Scientist: The target is an HTH luxR-type domain-containing protein from Eubacteriales.

Target sequence: MSWIDKIRMKKSRLGQPNFYENNGAYQQRLSLLTTLEYKIFMFLREGFSTEECSQRLNMKRSDVKAHVNSIYSKLNVISSAELIVKYREDS

Starting minibinder sequence: PPPDSQLTPRERLKRAIIRTLLRIRRRIYELMVMVRRALHAIARGLAGRVPPRSATEARFQGLSTRELYRTLRTLVRMFNVVDRLLDIVDDA

In silico complex, binder last:
């Protein structure tokens, strides 16, 4: 069994291969985001904090946090670290 | 945001702490990206064919898959700790 096959067989929050889910599942989850949620998602994926998003979007931190929690639920992640690991595209 | 000269000493300290935590968080993010790139290169059969963008990335590219996952797990934990610290300071 190749190590690629082992990666594809399992998901994990802590460095196991959740980012090896097929592209269709990721694209379907991304389609659930509202326009504002997608904009916040792009900031989160680039490593911006909720504080930095609040400043750049001129939004209250509480409002940004609420949207971030919605994004986590829709993308099936528990943190921005997991979002970065799973949804950061390779160049 | 207002300049430091318009802030109380407590507000200046809070801003300084937040700036420091954000710099640390950014560095951890950069390290996570490097480790993730190394793992993706291995998964795509491109190990040894992706030029590193820094000496640090070159070191990650020399690690095994197991070592890379362990490193990524540690970085994720550190990132989450910094995020919790930012929430605490912001609420103070």
């Amino acid at each position: 069994m190749s190590w690629i096959d082992k990666i594809r067989m399992k998901k994990s929050r802590l460095g196991q291969p959740n980012f090896y889910e097929n592209n269709g599942a990721y694209q379907q989850r991304l389609s659930l985001l509202t326009t504002l949620e997608y904009k916040i998602f792009m900031f989160l994926r680039e490593g911006f904090s909720t504080e930095e998003c609040s400043q750049r979007l001129n939004m209250k931190r509480s409002d940004v946090k609420a949207h971030v929690n919605s994004i986590y639920s829709k993308l099936n992640v528990i943190s921005s670290a997991e979002l970065i690991v799973k949804y950061r595209e390779d160049s | 945001p207002p300049p430091d000269s318009q802030l109380t000493p407590r507000e200046r300290l809070k801003r300084a702490i937040i700036r420091t935590l954000l710099r640390i968080r950014r560095r951890i993010y950069e390290l996570m990206v490097m480790v993730r790139r190394a793992l993706h290169a291995i998964a795509r059969g491109l190990a040894g064919r992706v030029p590193p963008r820094s000496a640090t990335e070159a070191r990650f590219q020399g690690l095994s898959t197991r070592e890379l996952y362990r490193t990524l797990r540690t970085l994720v934990r550190m990132f989450n700790v910094v995020d919790r610290l930012l929430d605490i300071v912001d609420d103070a």

Colleague: All the structures and binding effects we discuss are computed predictions, not measurements.

Scientist: What is the expected outcome of Y29Q/Y69I in the starting binder?

Colleague: Probably much weaker binding, so the starting design remains our template, the best so far. Tyr29, on the binder's first helix, lies against the target's Glu46, Gly47 and Ile84 and hydrogen-bonds to Arg88 and the backbone of Arg45. Tyr69, on the binder's third helix, rests against target Phe19. With both rings gone, no reliable binding arrangement emerges. Either substitution could be responsible.

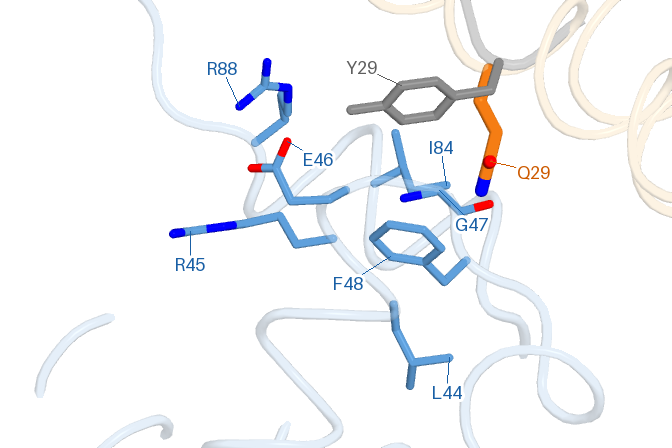
Y29Q overlaid on the earlier pose near target Arg45, Glu46, Gly47, Ile84 and Arg88, with the old side chain gray, the new one orange and target residues blue. In every panel, a dashed line is a polar contact in that particular model; the text follows the consensus of the predictions, so the two can differ.

Scientist: Would R37K keep, gain or lose binding?

Colleague: It is likely to keep it, and the template stays. Arg37 on the binder's first helix only grazes target Asp90, and lysine finds no lasting partner. Exchanging positive side chains at this fringe position seems to matter little.

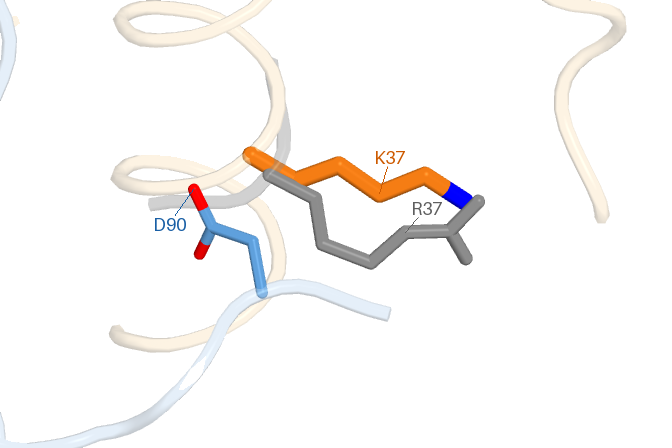
R37K beside target Asp90.

Scientist: Describe how L72W binds compared with the template.

Colleague: It is predicted to bind far more weakly and is dropped. Leu72 on the binder's third helix makes a hydrophobic contact with target Val85. With tryptophan, the complex cannot be modelled with confidence. The large double ring may not fit the space that leucine occupies.

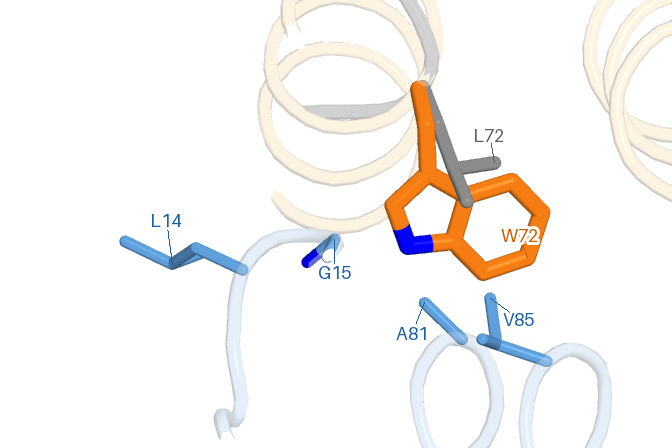
L72W overlaid on the earlier pose near target Leu14, Gly15, Ala81 and Val85.

Scientist: What should we expect from R25T?

Colleague: Probably a large loss of binding, so arginine stays. From the first helix, binder Arg25 runs along target Ser49 and hydrogen-bonds to Ser80 and the backbone of Gly47. The threonine design has no dependable pose. A short, branched side chain presumably cannot span the distance between the target's loop and the helix carrying Ser80.

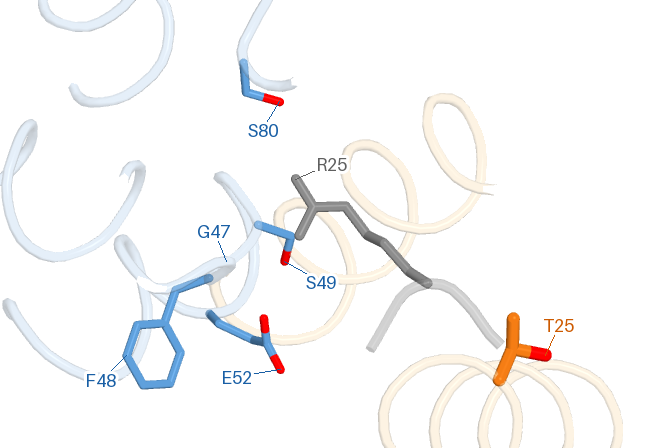
R25T overlaid on the earlier pose near target Gly47, Ser49 and Ser80.

Scientist: Is Y69K expected to keep, gain or lose binding?

Colleague: It is likely to gain binding, and it becomes the template. The binder's Lys69 leans on target Phe19 as tyrosine did, while elsewhere binder Asp87 loses its salt bridge to target Lys65. These contacts don't explain the gain. They do suggest that position 69 needs no aromatic ring, since lysine's hydrocarbon stem can also lie against phenylalanine.

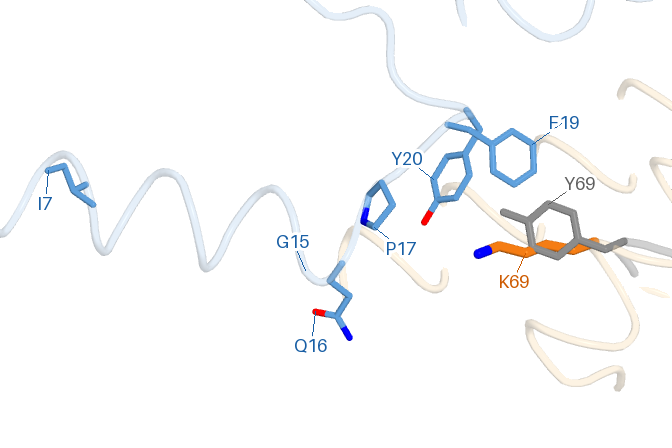
Y69K near target Gly15, Pro17, Phe19 and Tyr20.

Scientist: How does F79V compare with this new template?

Colleague: Its modelled binding is much weaker, so we retain phenylalanine. On the binder's third helix, Phe79 covers target Ser80, Ala81 and Ile84, whereas valine reaches only Ala81. Binder Arg26 also loses its hold on target Gly47, and binder Tyr29 its hydrogen bond to the target's Arg45 backbone. The salt bridge from binder Asp87 to target Lys65 returns but does not compensate. The ring's breadth appears to help seat the neighboring helix too.

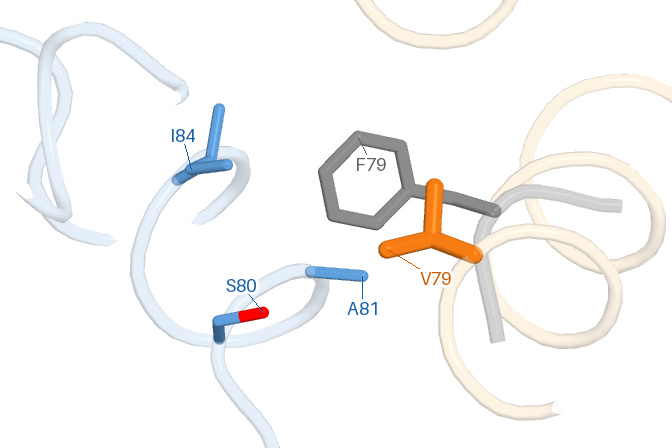
F79V facing target Ser80, Ala81 and Ile84.

Scientist: What is the expected outcome of M32R?

Colleague: Probably greatly diminished binding, leaving the template as it is. Met32 on the binder's first helix nestles against target Ala81 and Ile84, the same nonpolar patch that binder Phe79 uses. The arginine design yields no trustworthy complex. A plausible reason is the cost of taking a charged group out of water and pressing it against side chains that cannot pair with it.

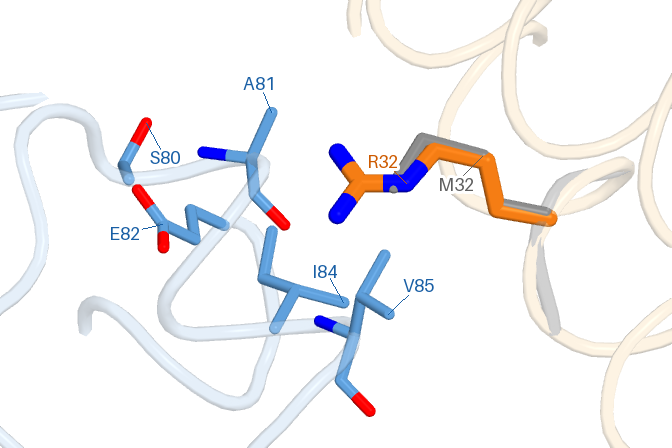
M32R overlaid on the earlier pose near target Ala81, Ile84 and Val85.

Scientist: Would H40E keep, gain or lose binding?

Colleague: It is likely to keep about the same binding, and is not adopted. His40, further along the binder's first helix, touches target Tyr20 and hydrogen-bonds to target Asp90. Glutamate instead forms a salt bridge with target Arg88, and the pose shifts. Binder Tyr29 loses its hydrogen bond to that arginine, and binder Arg36 trades bonds to the target backbone at Val85 and Arg88 for one at Ile84. Binder Asp87 regains target Lys65. The gains and losses seem to cancel.

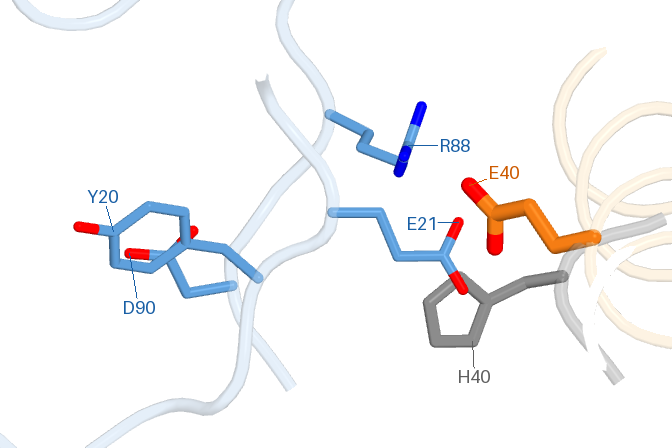
H40E near target Tyr20, Arg88 and Asp90.

Scientist: Describe how R26G/A43V binds relative to the template.

Colleague: It is predicted to bind far more weakly, and neither substitution is kept. Binder Arg26, in the first helix, lies over target Gly47 and hydrogen-bonds to the backbone of Glu46 and Gly47. Binder Ala43 has no consistent contact. The variant has no convincing pose. Glycine removes those side-chain bonds and tends to destabilize helices, making it the likelier cause, but the added bulk of valine cannot be ruled out.

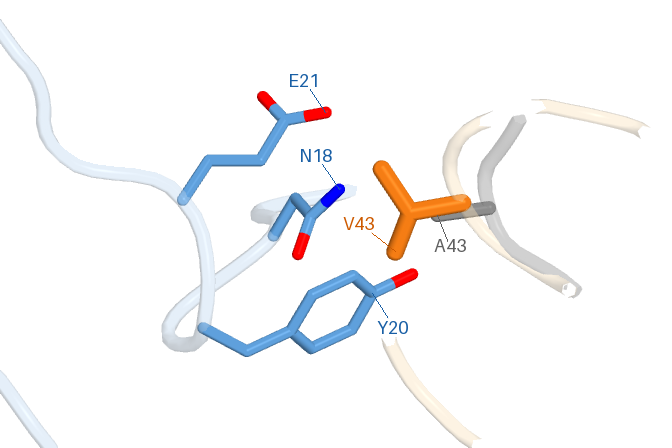
A43V overlaid on the earlier pose near target Asn18, Tyr20 and Glu21.

Scientist: What outcome is expected for Y29D?

Colleague: Probably a steep drop in binding, so tyrosine stays. In this template, binder Tyr29 hydrogen-bonds to the target backbone at Arg45 and Glu46 and to Arg88, while its ring fits among Glu46, Gly47, Ile84 and Arg88. With aspartate, the binder cannot be placed reliably. This substitution comes alone, so it shows the position's importance more directly than Y29Q/Y69I. Aspartate and glutamine are both polar, but presumably neither replaces the ring's surface and reach.

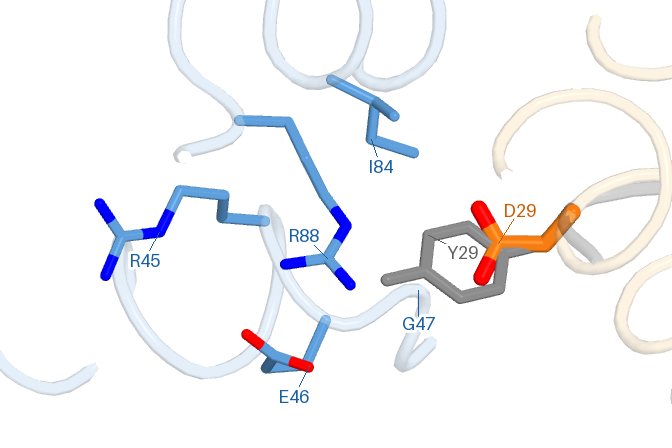
Y29D overlaid on the earlier pose near target Arg45, Glu46, Gly47, Ile84 and Arg88.

Scientist: Does D90L in the binder stand to keep, gain or lose binding?

Colleague: It is likely to gain binding, and joins Y69K in the template. Binder Asp90, near the end of the third helix, has a salt bridge with target Arg61 but also sits close to the negative target Glu51. Leucine rests against both without that repulsion. Binder Asp87 and Asp91 now pair with Arg61, although binder Asp83 loses its hydrogen bond to target Ser80. The benefit may come from removing an awkward charge while its neighbors take over the useful pairing.

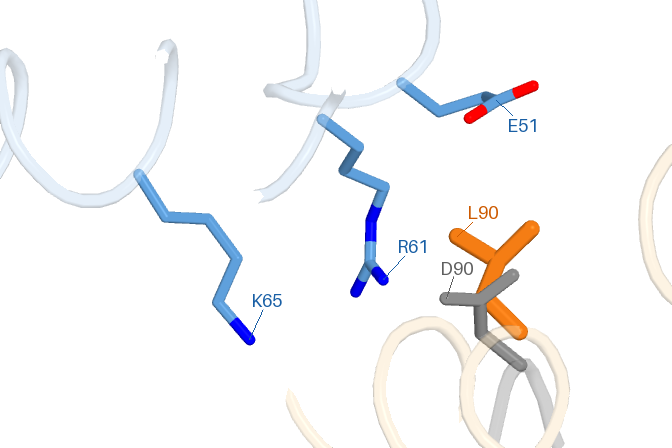
D90L near target Glu51, Arg61 and Lys65.

Scientist: How does L72F bind compared with that template?

Colleague: About equally well in the prediction, so leucine stays. Both side chains touch target Phe19 and Val85. With phenylalanine, binder Tyr29 and Val33 gain contact with target Arg88, and binder Arg36 moves from leaning on Arg88 to target Asp90. However, binder Met32 loses target Ala81 and Ile84. The site seems to accommodate a single ring with some rearrangement, whereas tryptophan apparently goes too far.

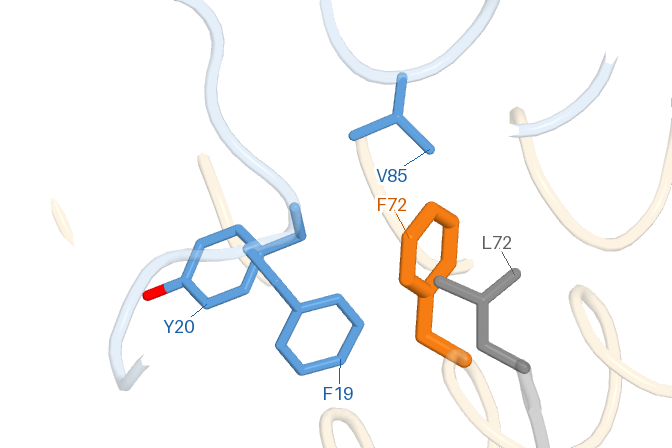
L72F near target Phe19, Tyr20 and Val85.

Scientist: What is the expected outcome of L22Q/R36K?

Colleague: Probably unchanged binding, and the template stands. Both positions are on the binder's first helix. Leu22 sits against target Glu52, while glutamine only brushes Ser49, Glu51 and Glu52. Lys36 preserves Arg36's salt bridge to target Asp90 and its bonds to the target backbone at Val85 and Arg88, and adds one at Ile84. Binder Tyr29 and Val33 also gain contact with target Arg88. Each substitution may be neutral, or their effects may offset.

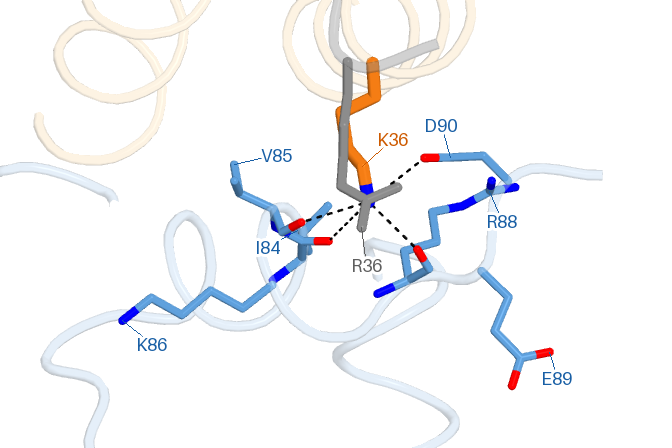
R36K near target Ile84, Val85, Arg88 and Asp90.

Scientist: Would D91N keep, gain or lose binding?

Colleague: It is likely to lose a great deal, so aspartate is retained. At the end of the binder's third helix, Asp91 forms salt bridges with target Arg61 and Lys65. The asparagine design gives no credible docked structure. Asparagine is nearly the same size but neutral, which points to the negative charge as the feature that matters.

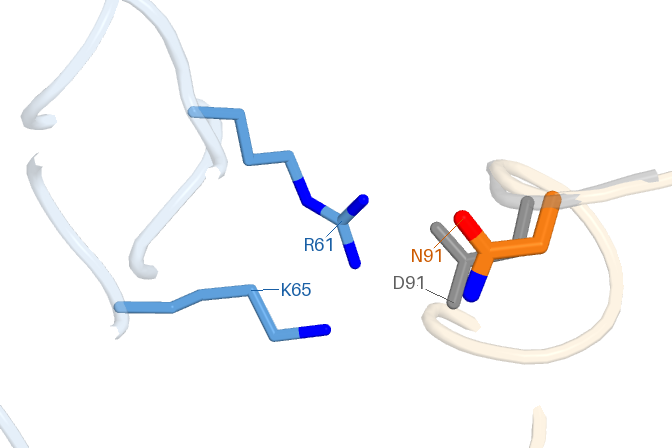
D91N overlaid on the earlier pose near target Arg61 and Lys65.

Scientist: Describe how R73K compares with the template.

Colleague: It is expected to bind much as the template does, and is not carried forward. Arg73 on the binder's third helix just skims target Gly15, and lysine makes no persistent contact. As at binder position 37, there seems to be little interaction to lose.

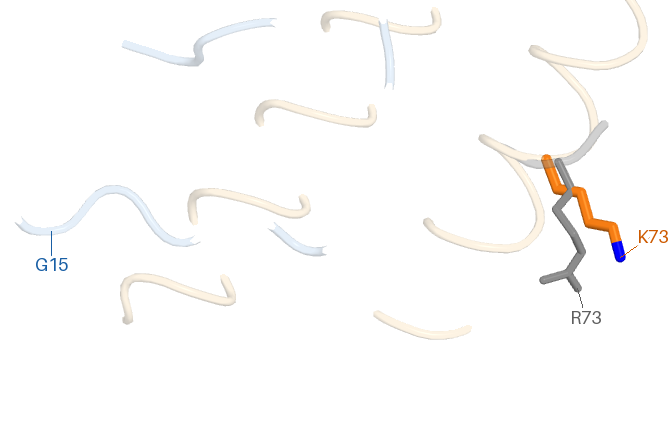
R73K beside target Gly15.

Scientist: What should we expect from L22H/R36L?

Colleague: Probably improved binding, and both substitutions enter the template. Where binder Leu22 touched only target Glu52, histidine lies against Glu51 and Glu52 and hydrogen-bonds to Ser49. Binder Leu36 gives up arginine's backbone hydrogen bonds and its salt bridge to target Asp90, but stays against target Val85 and Arg88. Histidine may suit the polar patch, and leucine may supply nonpolar contact without placing a positive charge beside Arg88. Neither is tested alone, so the credit belongs to the pair.

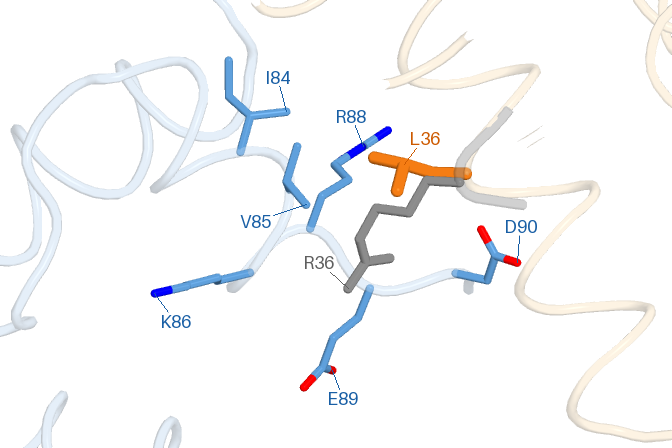
R36L near target Ile84, Val85, Arg88 and Asp90.

Scientist: Is D87E expected to keep, gain or lose binding?

Colleague: It is likely to keep it, so the template is unchanged. Asp87 on the binder's third helix pairs with target Arg61. The longer glutamate does too, and also forms a salt bridge with target Lys65 and a hydrogen bond to Thr50. But binder Asp91 loses Lys65, so the charge pairing seems mostly redistributed.

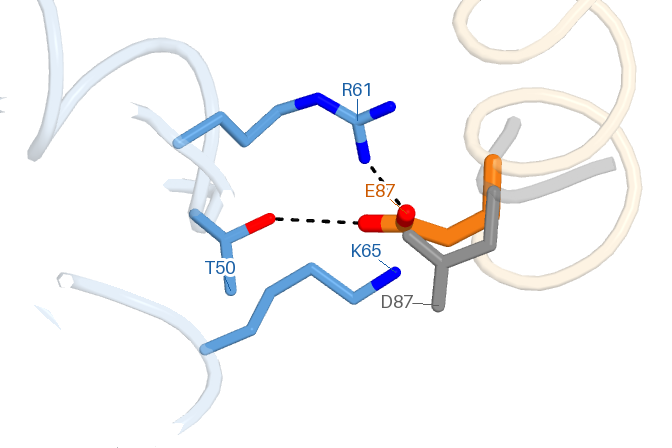
D87E near target Thr50, Arg61 and Lys65.

Scientist: Which design is best overall?

Colleague: The one carrying L22H/R36L/Y69K/D90L. It is predicted to bind far better than the starting design, with a confidently modelled interface.

Final sequence: PPPDSQLTPRERLKRAIIRTLHRIRRRIYELMVMVLRALHAIARGLAGRVPPRSATEARFQGLSTRELKRTLRTLVRMFNVVDRLLDIVLDA

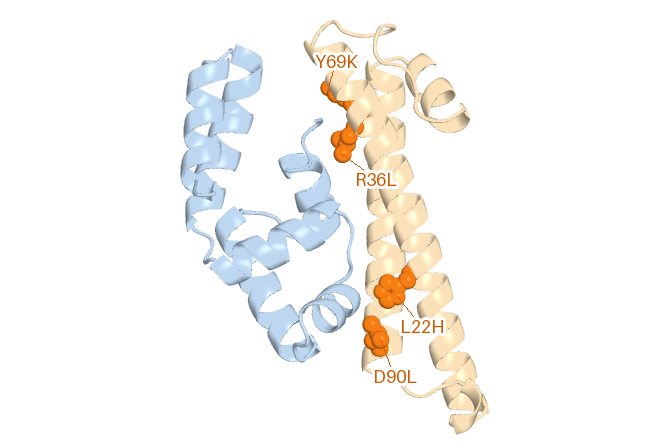
The whole final complex, with the target pale blue, the binder pale orange and the side chains that differ from the start shown as orange spheres.

Scientist: What does this target want from a binder?

Colleague: The predictions favor nonpolar cover for the target's Ala81, Ile84 and Val85, supplied by binder Met32, Leu72, Val76 and Phe79. They also favor side chains that reach the target backbone from Arg45 to Gly47: tyrosine at binder position 29, arginine at 25 and probably arginine at 26. Opposite target Arg61 and Lys65, they favor a negative charge at binder position 91, with either acid fitting at 87. Uncharged leucine is preferred at binder position 90, beside target Glu51. The binder's His22 and Leu36 are favored as a pair, and Lys69 for reasons that remain unclear.

The predictions argue against shortening the binder's side chains at 25, 29 or 79, putting arginine at 32 or tryptophan at 72, and neutralizing 91. Conservative exchanges at the fringe make little difference, and a new salt bridge seems to offer little when it displaces existing contacts.